The starting design is a 63-residue minibinder that lays two helices across the strands and neighboring loops of its target, an ACT domain-containing protein from Nitrososphaerota. All structures here are predicted, and each binding verdict comes from scoring the modelled interface, not from measurement.

Target sequence: MRVRLTLGLVDRPGTLLNVLEQIAMHGGNIISIIHNRDRITAGYVPVSINVEFPSLGHLEKAKIGIESIGVPVMEAETLEKKVETLLMVGHLDINLTTATLQGMGAKVVGLSLIGSPATPCLKLVIETPLEKRQQLIKSLEKLAESYGCLLIREEES

Starting binder: MSKAGRRMSRRARRRRYGKRVKKMVMKHMRKLLRAQGIELTPAVEREVDELAEEVASEFMKPR

Predicted starting complex, target first:
């Protein structure tokens, strides 16, 4: 599972080494590092590290380890994505729903309104970064509850 | 011993899930109709069944 980590490093000796150690300790295989020392902003240098982890669990442990040594993980973007079909049965604001999904890092790749005016059903096909999926599902459940909609997801295998 | 004898096939699991989805959808659609004051006549019930089947069929397809 390939991941791009974006870190806020203070330009101090040994900080990057400590981060790489945390990554390696949690099973990360480092592919590349982009460290632009020519661009210093507000006392930190952005560093992008491409890493391959065995699982999402290893990534989460590595993030915790990096943060425990005082380095903020500004972003962790996986190349691993899940495409899922969702249905919401009921009346809802389609524009707000899709905007909420996109704000949470999902890409709406399909959208259909099916059913009748009295029993509308919104079919969504979404592409979600693997690390954001659980939080997105929780938020969708809360959104569906607020509209009085039934949320239907693909069965977990 | 065969795989079919030890566990449900992927096709059978999808069908079982689809039936469960249909049941949930029909219950919810009836709730929505009642909340709008719409009488559940035989014609309305048939429309609910057809729509719920359409929704459920989305999860019966192989991947």
């Amino acid at each position: 599972m390939r991941v791009r980590l974006t870190l806020g490093l203070v330009d101090r000796p040994g900080t990057l080494l400590n981060v790489l150690e945390q990554i390696a300790m949690h099973g990360g295989n480092i592919i590349s590092i982009i460290h632009n020392r020519d661009r210093i902003t507000a006392g930190y240098v952005p560093v992008s590290i491409n890493v391959e982890f065995p699982s999402l669990g290893h990534l989460e442990k590595a993030k915790i380890g990096i943060e425990s040594i005082g380095v903020p993980v500004m972003e962790a973007e996986t190349l691993e994505k899940k495409v899922e079909t969702l249905l919401m049965v009921g009346h809802l604001d389609i524009n707000l729903t899709t905007a909420t999904l996109q704000g949470m890092g999902a890409k709406v790749v399909g959208l259909s309104l099916i059913g009748s005016p009295a029993t509308p059903c919104l079919k969504l096909v979404i592409e979600t970064p693997l690390e954001k999926r659980q939080q997105l599902i929780k938020s969708l459940e809360k959104l569906a509850e607020s509209y009085g909609c039934l949320l239907i997801r693909e069965e977990e295998s | 011993m065969s795989k079919a004898g030890r566990r449900m096939s992927r096709r059978a699991r999808r069908r079982r899930y689809g039936k469960r989805v249909k049941k949930m959808v029909m219950k919810h659609m009836r709730k929505l109709l009642r909340a709008q004051g719409i009488e559940l006549t035989p014609a309305v019930e048939r429309e609910v069944d057809e729509l719920a089947e359409e929704v459920a069929s989305e999860f019966m397809k192989p991947r």

On the binder's first helix, Tyr17, His28 and Gln36 hydrogen-bond to the target's backbone, with nonpolar side chains packed between them. The second helix covers target Leu87, while binder Glu58 and Arg63 form salt bridges.

What happens with binder Tyr17→Phe, where the tyrosine hydrogen-bonds to the backbone of target Arg153 and rests against Glu155? Predicted binding is weaker. Phenylalanine still meets Glu155, but it has no hydroxyl for the bond, a loss that seems to outweigh new contacts elsewhere with target His91 and Ile114.

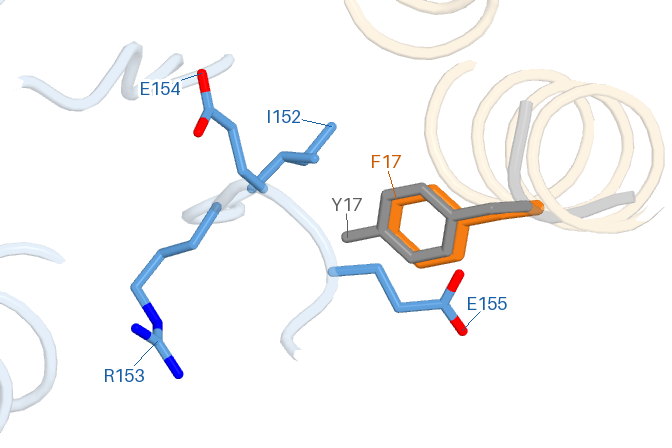
Binder Tyr17→Phe, with the old side chain gray, the new one orange, and target Ile152, Arg153, Glu154 and Glu155 blue. Each close-up shows one of several predicted models, with close polar atoms joined by dashes; some don't hold up in repeat predictions, and the text doesn't count them.

How does Glu39→Ala fare, in a binder loop with no lasting contact to the target? Computed binding goes up sharply, and this candidate becomes the baseline. Alanine makes no steady contact either, so the interface contacts do not explain the gain.

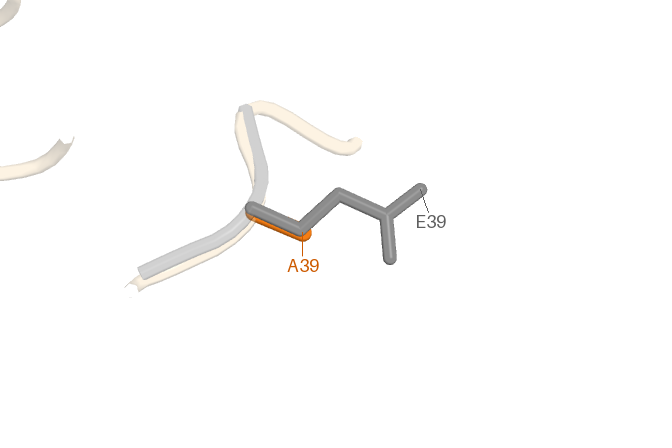
Binder Glu39→Ala, with no target residue near enough to draw.

What comes of Leu33→Asn, replacing a first-helix leucine that sits against target Thr119? Predicted affinity falls steeply. Asparagine finds no stable partner, binder Leu32 leaves Thr119, and binder Gln36 loses its hold on target Ala118. The leucine probably helps seat this whole stretch against the target loop.

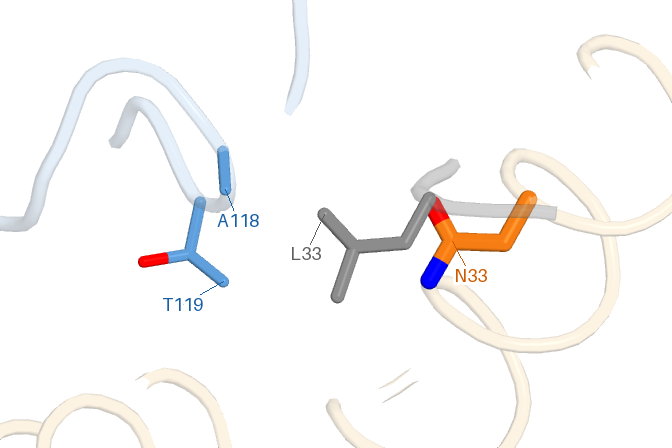
Binder Leu33→Asn beside target Ala118 and Thr119.

With Ala39 in the binder, what does Tyr17→Phe do? The tyrosine now lies against target Glu154 and Glu155 while bonding to the Arg153 backbone. The candidate is inferior by the score. Of those contacts only Glu155 survives, which again suggests that the hydroxyl matters.

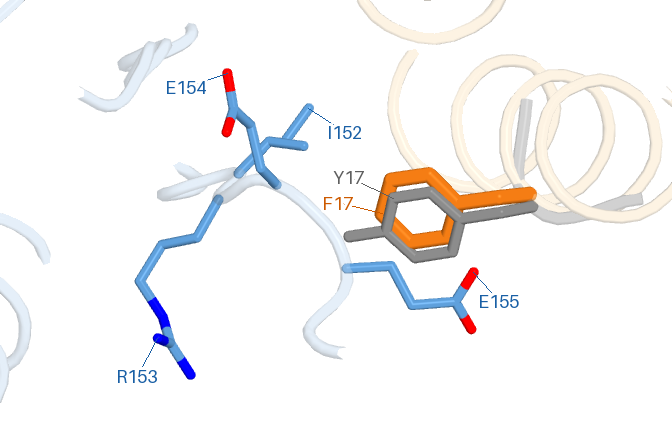
Binder Tyr17→Phe near target Ile152 through Glu155.

How does Tyr17→Arg compare, putting a positive charge where the binder's ring meets target Arg153, Glu154 and Glu155? Predicted binding is much weaker. Arginine touches Glu155 but forms neither the backbone bond nor a salt bridge. Nearby acids are apparently not enough to make it a substitute for tyrosine.

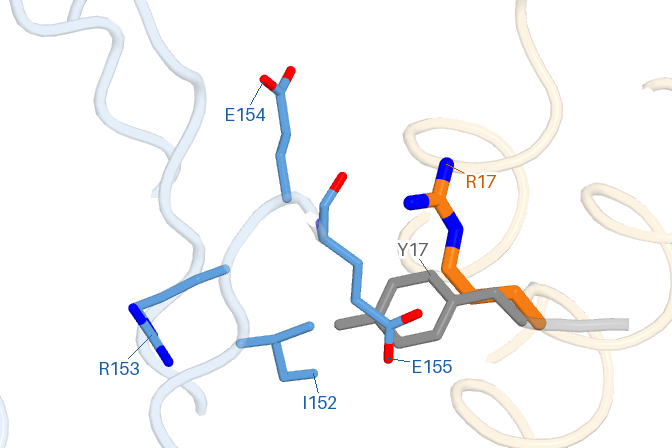
Binder Tyr17→Arg with target Arg153, Glu154 and Glu155.

And Tyr17→Pro, at that same binder position facing target Arg153 through Glu155? The replacement is computed to be highly unfavorable. Proline keeps no steady contact, and binder Val25 parts from target Val89. Lacking a backbone NH, proline may also disturb the helix.

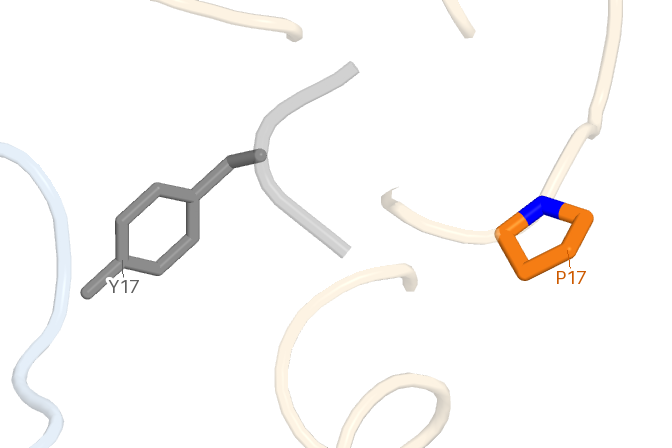
Binder Tyr17→Pro, with the old binder overlaid on the new pose and no target residue close enough to show.

What of Tyr17→Gln, which offers an amide in place of the binder hydroxyl bonded to target Arg153? Computed binding goes down a long way. Glutamine reaches target Glu155 but misses the bond, and binder Gln36 shifts from target Ala118 to His91. Since phenylalanine costs less than the nonaromatic replacements, both ring and hydroxyl probably contribute.

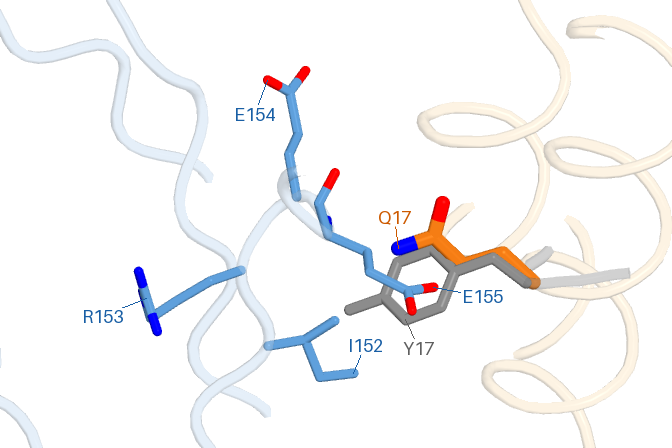
Binder Tyr17→Gln alongside target Ile152 through Glu155.

Where does Arg13→Lys leave the binder, given that this first-helix arginine only grazes target Glu155? Predicted affinity is essentially unchanged, and the baseline keeps arginine. Lysine brushes the same residue and carries the same charge, so the target likely sees little difference.

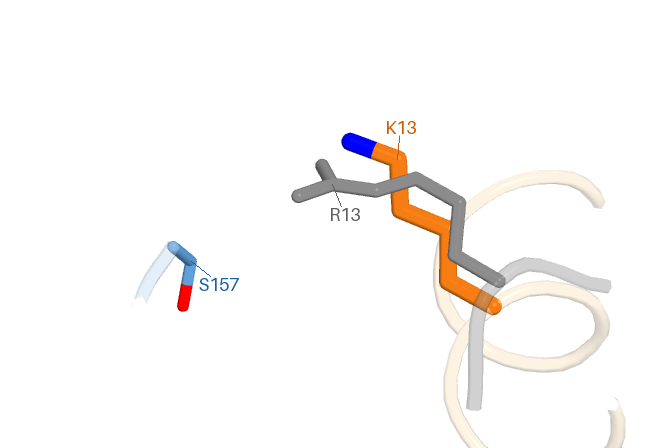
Binder Arg13→Lys near target Ser157.

What follows from Glu58→Gln, where the binder's second helix leans on target Leu87 and forms a salt bridge with Lys123? This candidate is far inferior by the score. Glutamine still touches both residues and hydrogen-bonds to the lysine, but the charge pairing is gone. A neutral hydrogen bond appears to be a poor exchange for it.

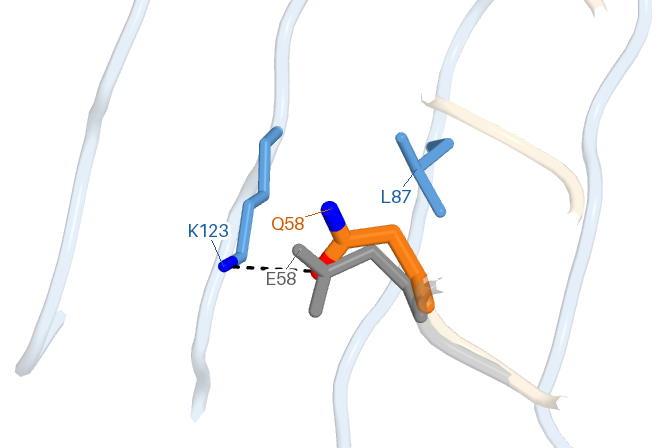
Binder Glu58→Gln with target Leu87 and Lys123.

How does the second helix take Leu51→Phe, at a leucine resting on target Gly115? Predicted affinity falls heavily. The ring actually touches more of the target, adding Val89, Thr119 and Cys121. Those contacts do not account for the drop, though a rigid, bulky ring may fit this space poorly.

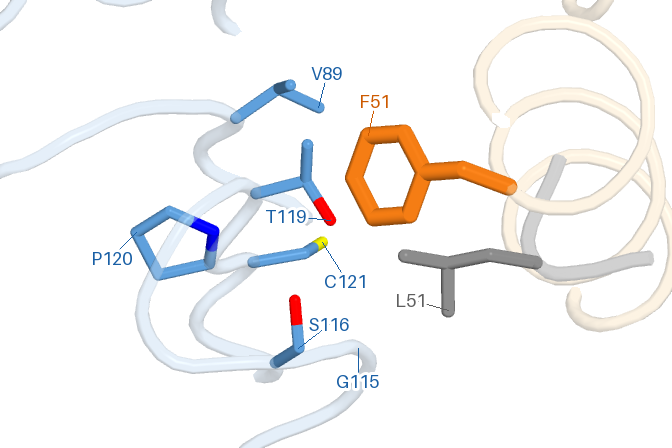
Binder Leu51→Phe among target Val89, Gly115, Thr119 and Cys121.

What does Leu33→Gln bring, placing a longer amide than asparagine where the binder meets target Thr119? Predicted binding is far weaker than the baseline's. Glutamine only skims target Ala118 and Thr119, and binder Leu32 and Gln36 again lose their contacts with that loop. Both polar replacements point to a need for nonpolar packing here.

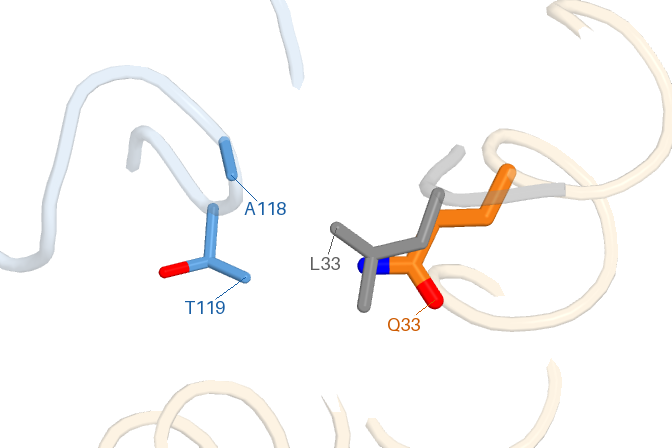
Binder Leu33→Gln next to target Ala118 and Thr119.

What is the effect of Gln36→Phe, where the binder's glutamine touches target Ala118 and bonds to its backbone? It is computed to be strongly unfavorable. The ring lies against target His91 instead, and binder Leu32 and Leu33 both come away from target Thr119. Although contacts appear elsewhere, the lost bond may have helped pin this end of the first helix.

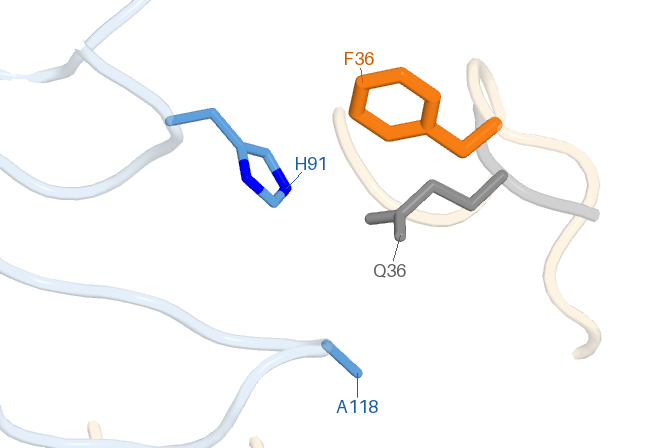
Binder Gln36→Phe with target His91 and Ala118.

How does Phe59→Arg turn out, replacing a second-helix ring nestled against target Leu87, Ile152, Arg153 and Glu154? Computed binding goes down. Arginine hydrogen-bonds to the backbones of target Thr85 and Arg153 and keeps much of the packing, but gives up Leu87. The new polar bonds seem not to repay the lost hydrophobic cover.

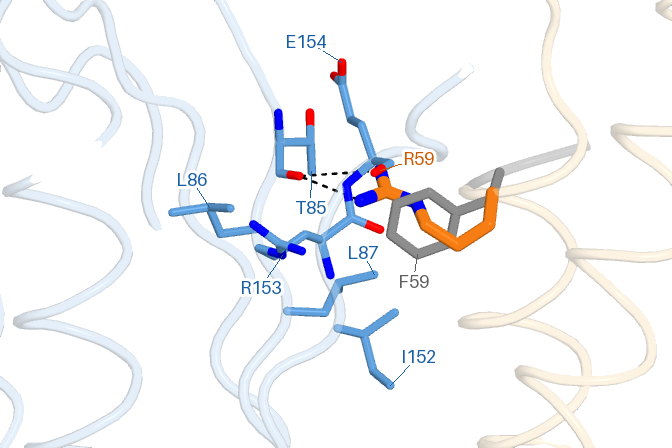
Binder Phe59→Arg amid target Thr85, Leu87, Ile152 and Arg153.

What about Leu51→Met, at the binder's contact with target Gly115? Predicted affinity rises, and Met51 joins Ala39 in the baseline. Methionine still rests on Gly115, while packing shifts elsewhere. Binder Met24, Leu32 and Val55 pick up target Ile152, Gly90 and Ile114, respectively, and some packing on target Val89 and Lys123 is lost. A flexible, unbranched chain may let the helices settle in a way that leucine and phenylalanine do not.

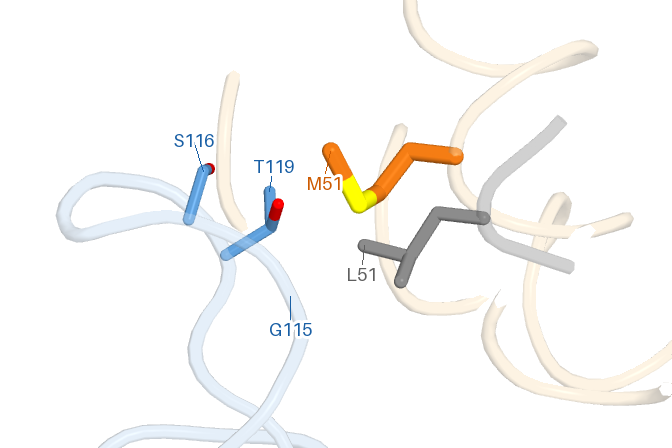
Binder Leu51→Met beside target Gly115, Ser116 and Thr119.

What does Arg63→Lys do at the binder's C-terminus, where arginine hydrogen-bonds to target Thr85 and the Val83 backbone and pairs with Glu154? Computed binding stays about level, so arginine remains. Lysine drops those hydrogen bonds but touches target Val83 and Glu84 and preserves the salt bridge, suggesting that charge matters more here than the exact bonding pattern.

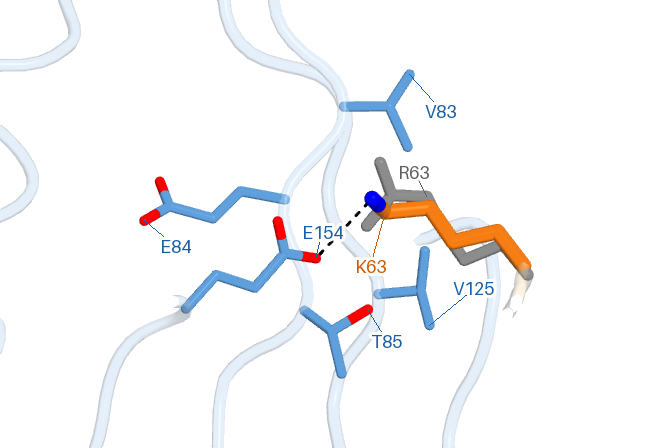
Binder Arg63→Lys with target Val83, Glu84, Thr85 and Glu154.

How does Phe59→Ser perform, when the binder's ring now spans target Thr85, Leu86, Leu87, Ile152 and Arg153? Predicted binding is much weaker. Serine makes only glancing contacts, and binder Val55 loses target Leu87 as well. A small polar side chain probably leaves this patch uncovered, which would explain why it costs more than the long arginine did.

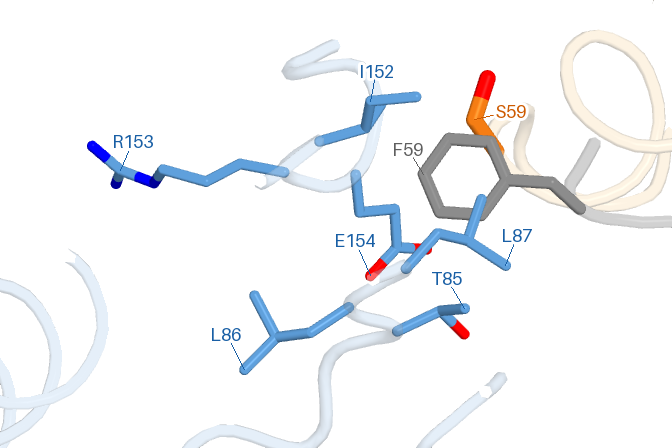
Binder Phe59→Ser facing target Thr85, Leu87, Ile152 and Glu154.

The best design overall carries Glu39→Ala and Leu51→Met. It is far superior to the start by the score, and its interface is predicted with confidence.

Final binder: MSKAGRRMSRRARRRRYGKRVKKMVMKHMRKLLRAQGIALTPAVEREVDEMAEEVASEFMKPR

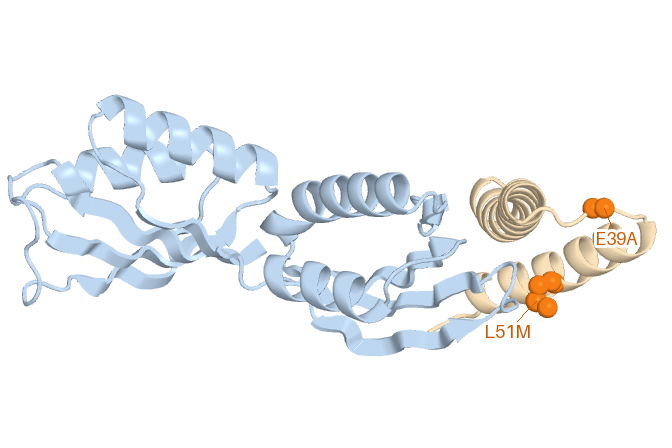
The final complex, with the target pale blue, the binder pale orange, and the side chains from Glu39→Ala and Leu51→Met as orange spheres.

Against this target, the predictions favor a nonpolar binder face secured by well-placed polar groups. They prefer tyrosine at binder position 17 and glutamine at 36, bonding to the backbones of target Arg153 and Ala118, and a negative charge at 58 opposite target Lys123. For packing, they favor leucine at binder position 33 against target Thr119, phenylalanine at 59 over target Leu87 and Ile152, and flexible methionine at 51 beside target Gly115. Binder His28 also bonds to the target backbone, though no replacement tests it.

Elsewhere on the binder, alanine is preferred to glutamate at loop position 39 for reasons the contacts leave open, and arginine or lysine serves at 13 and 63. The predictions argue against polar side chains at 33 or 59, phenylalanine at 36 or 51, neutralizing 58, and giving up either the ring or the hydroxyl at 17.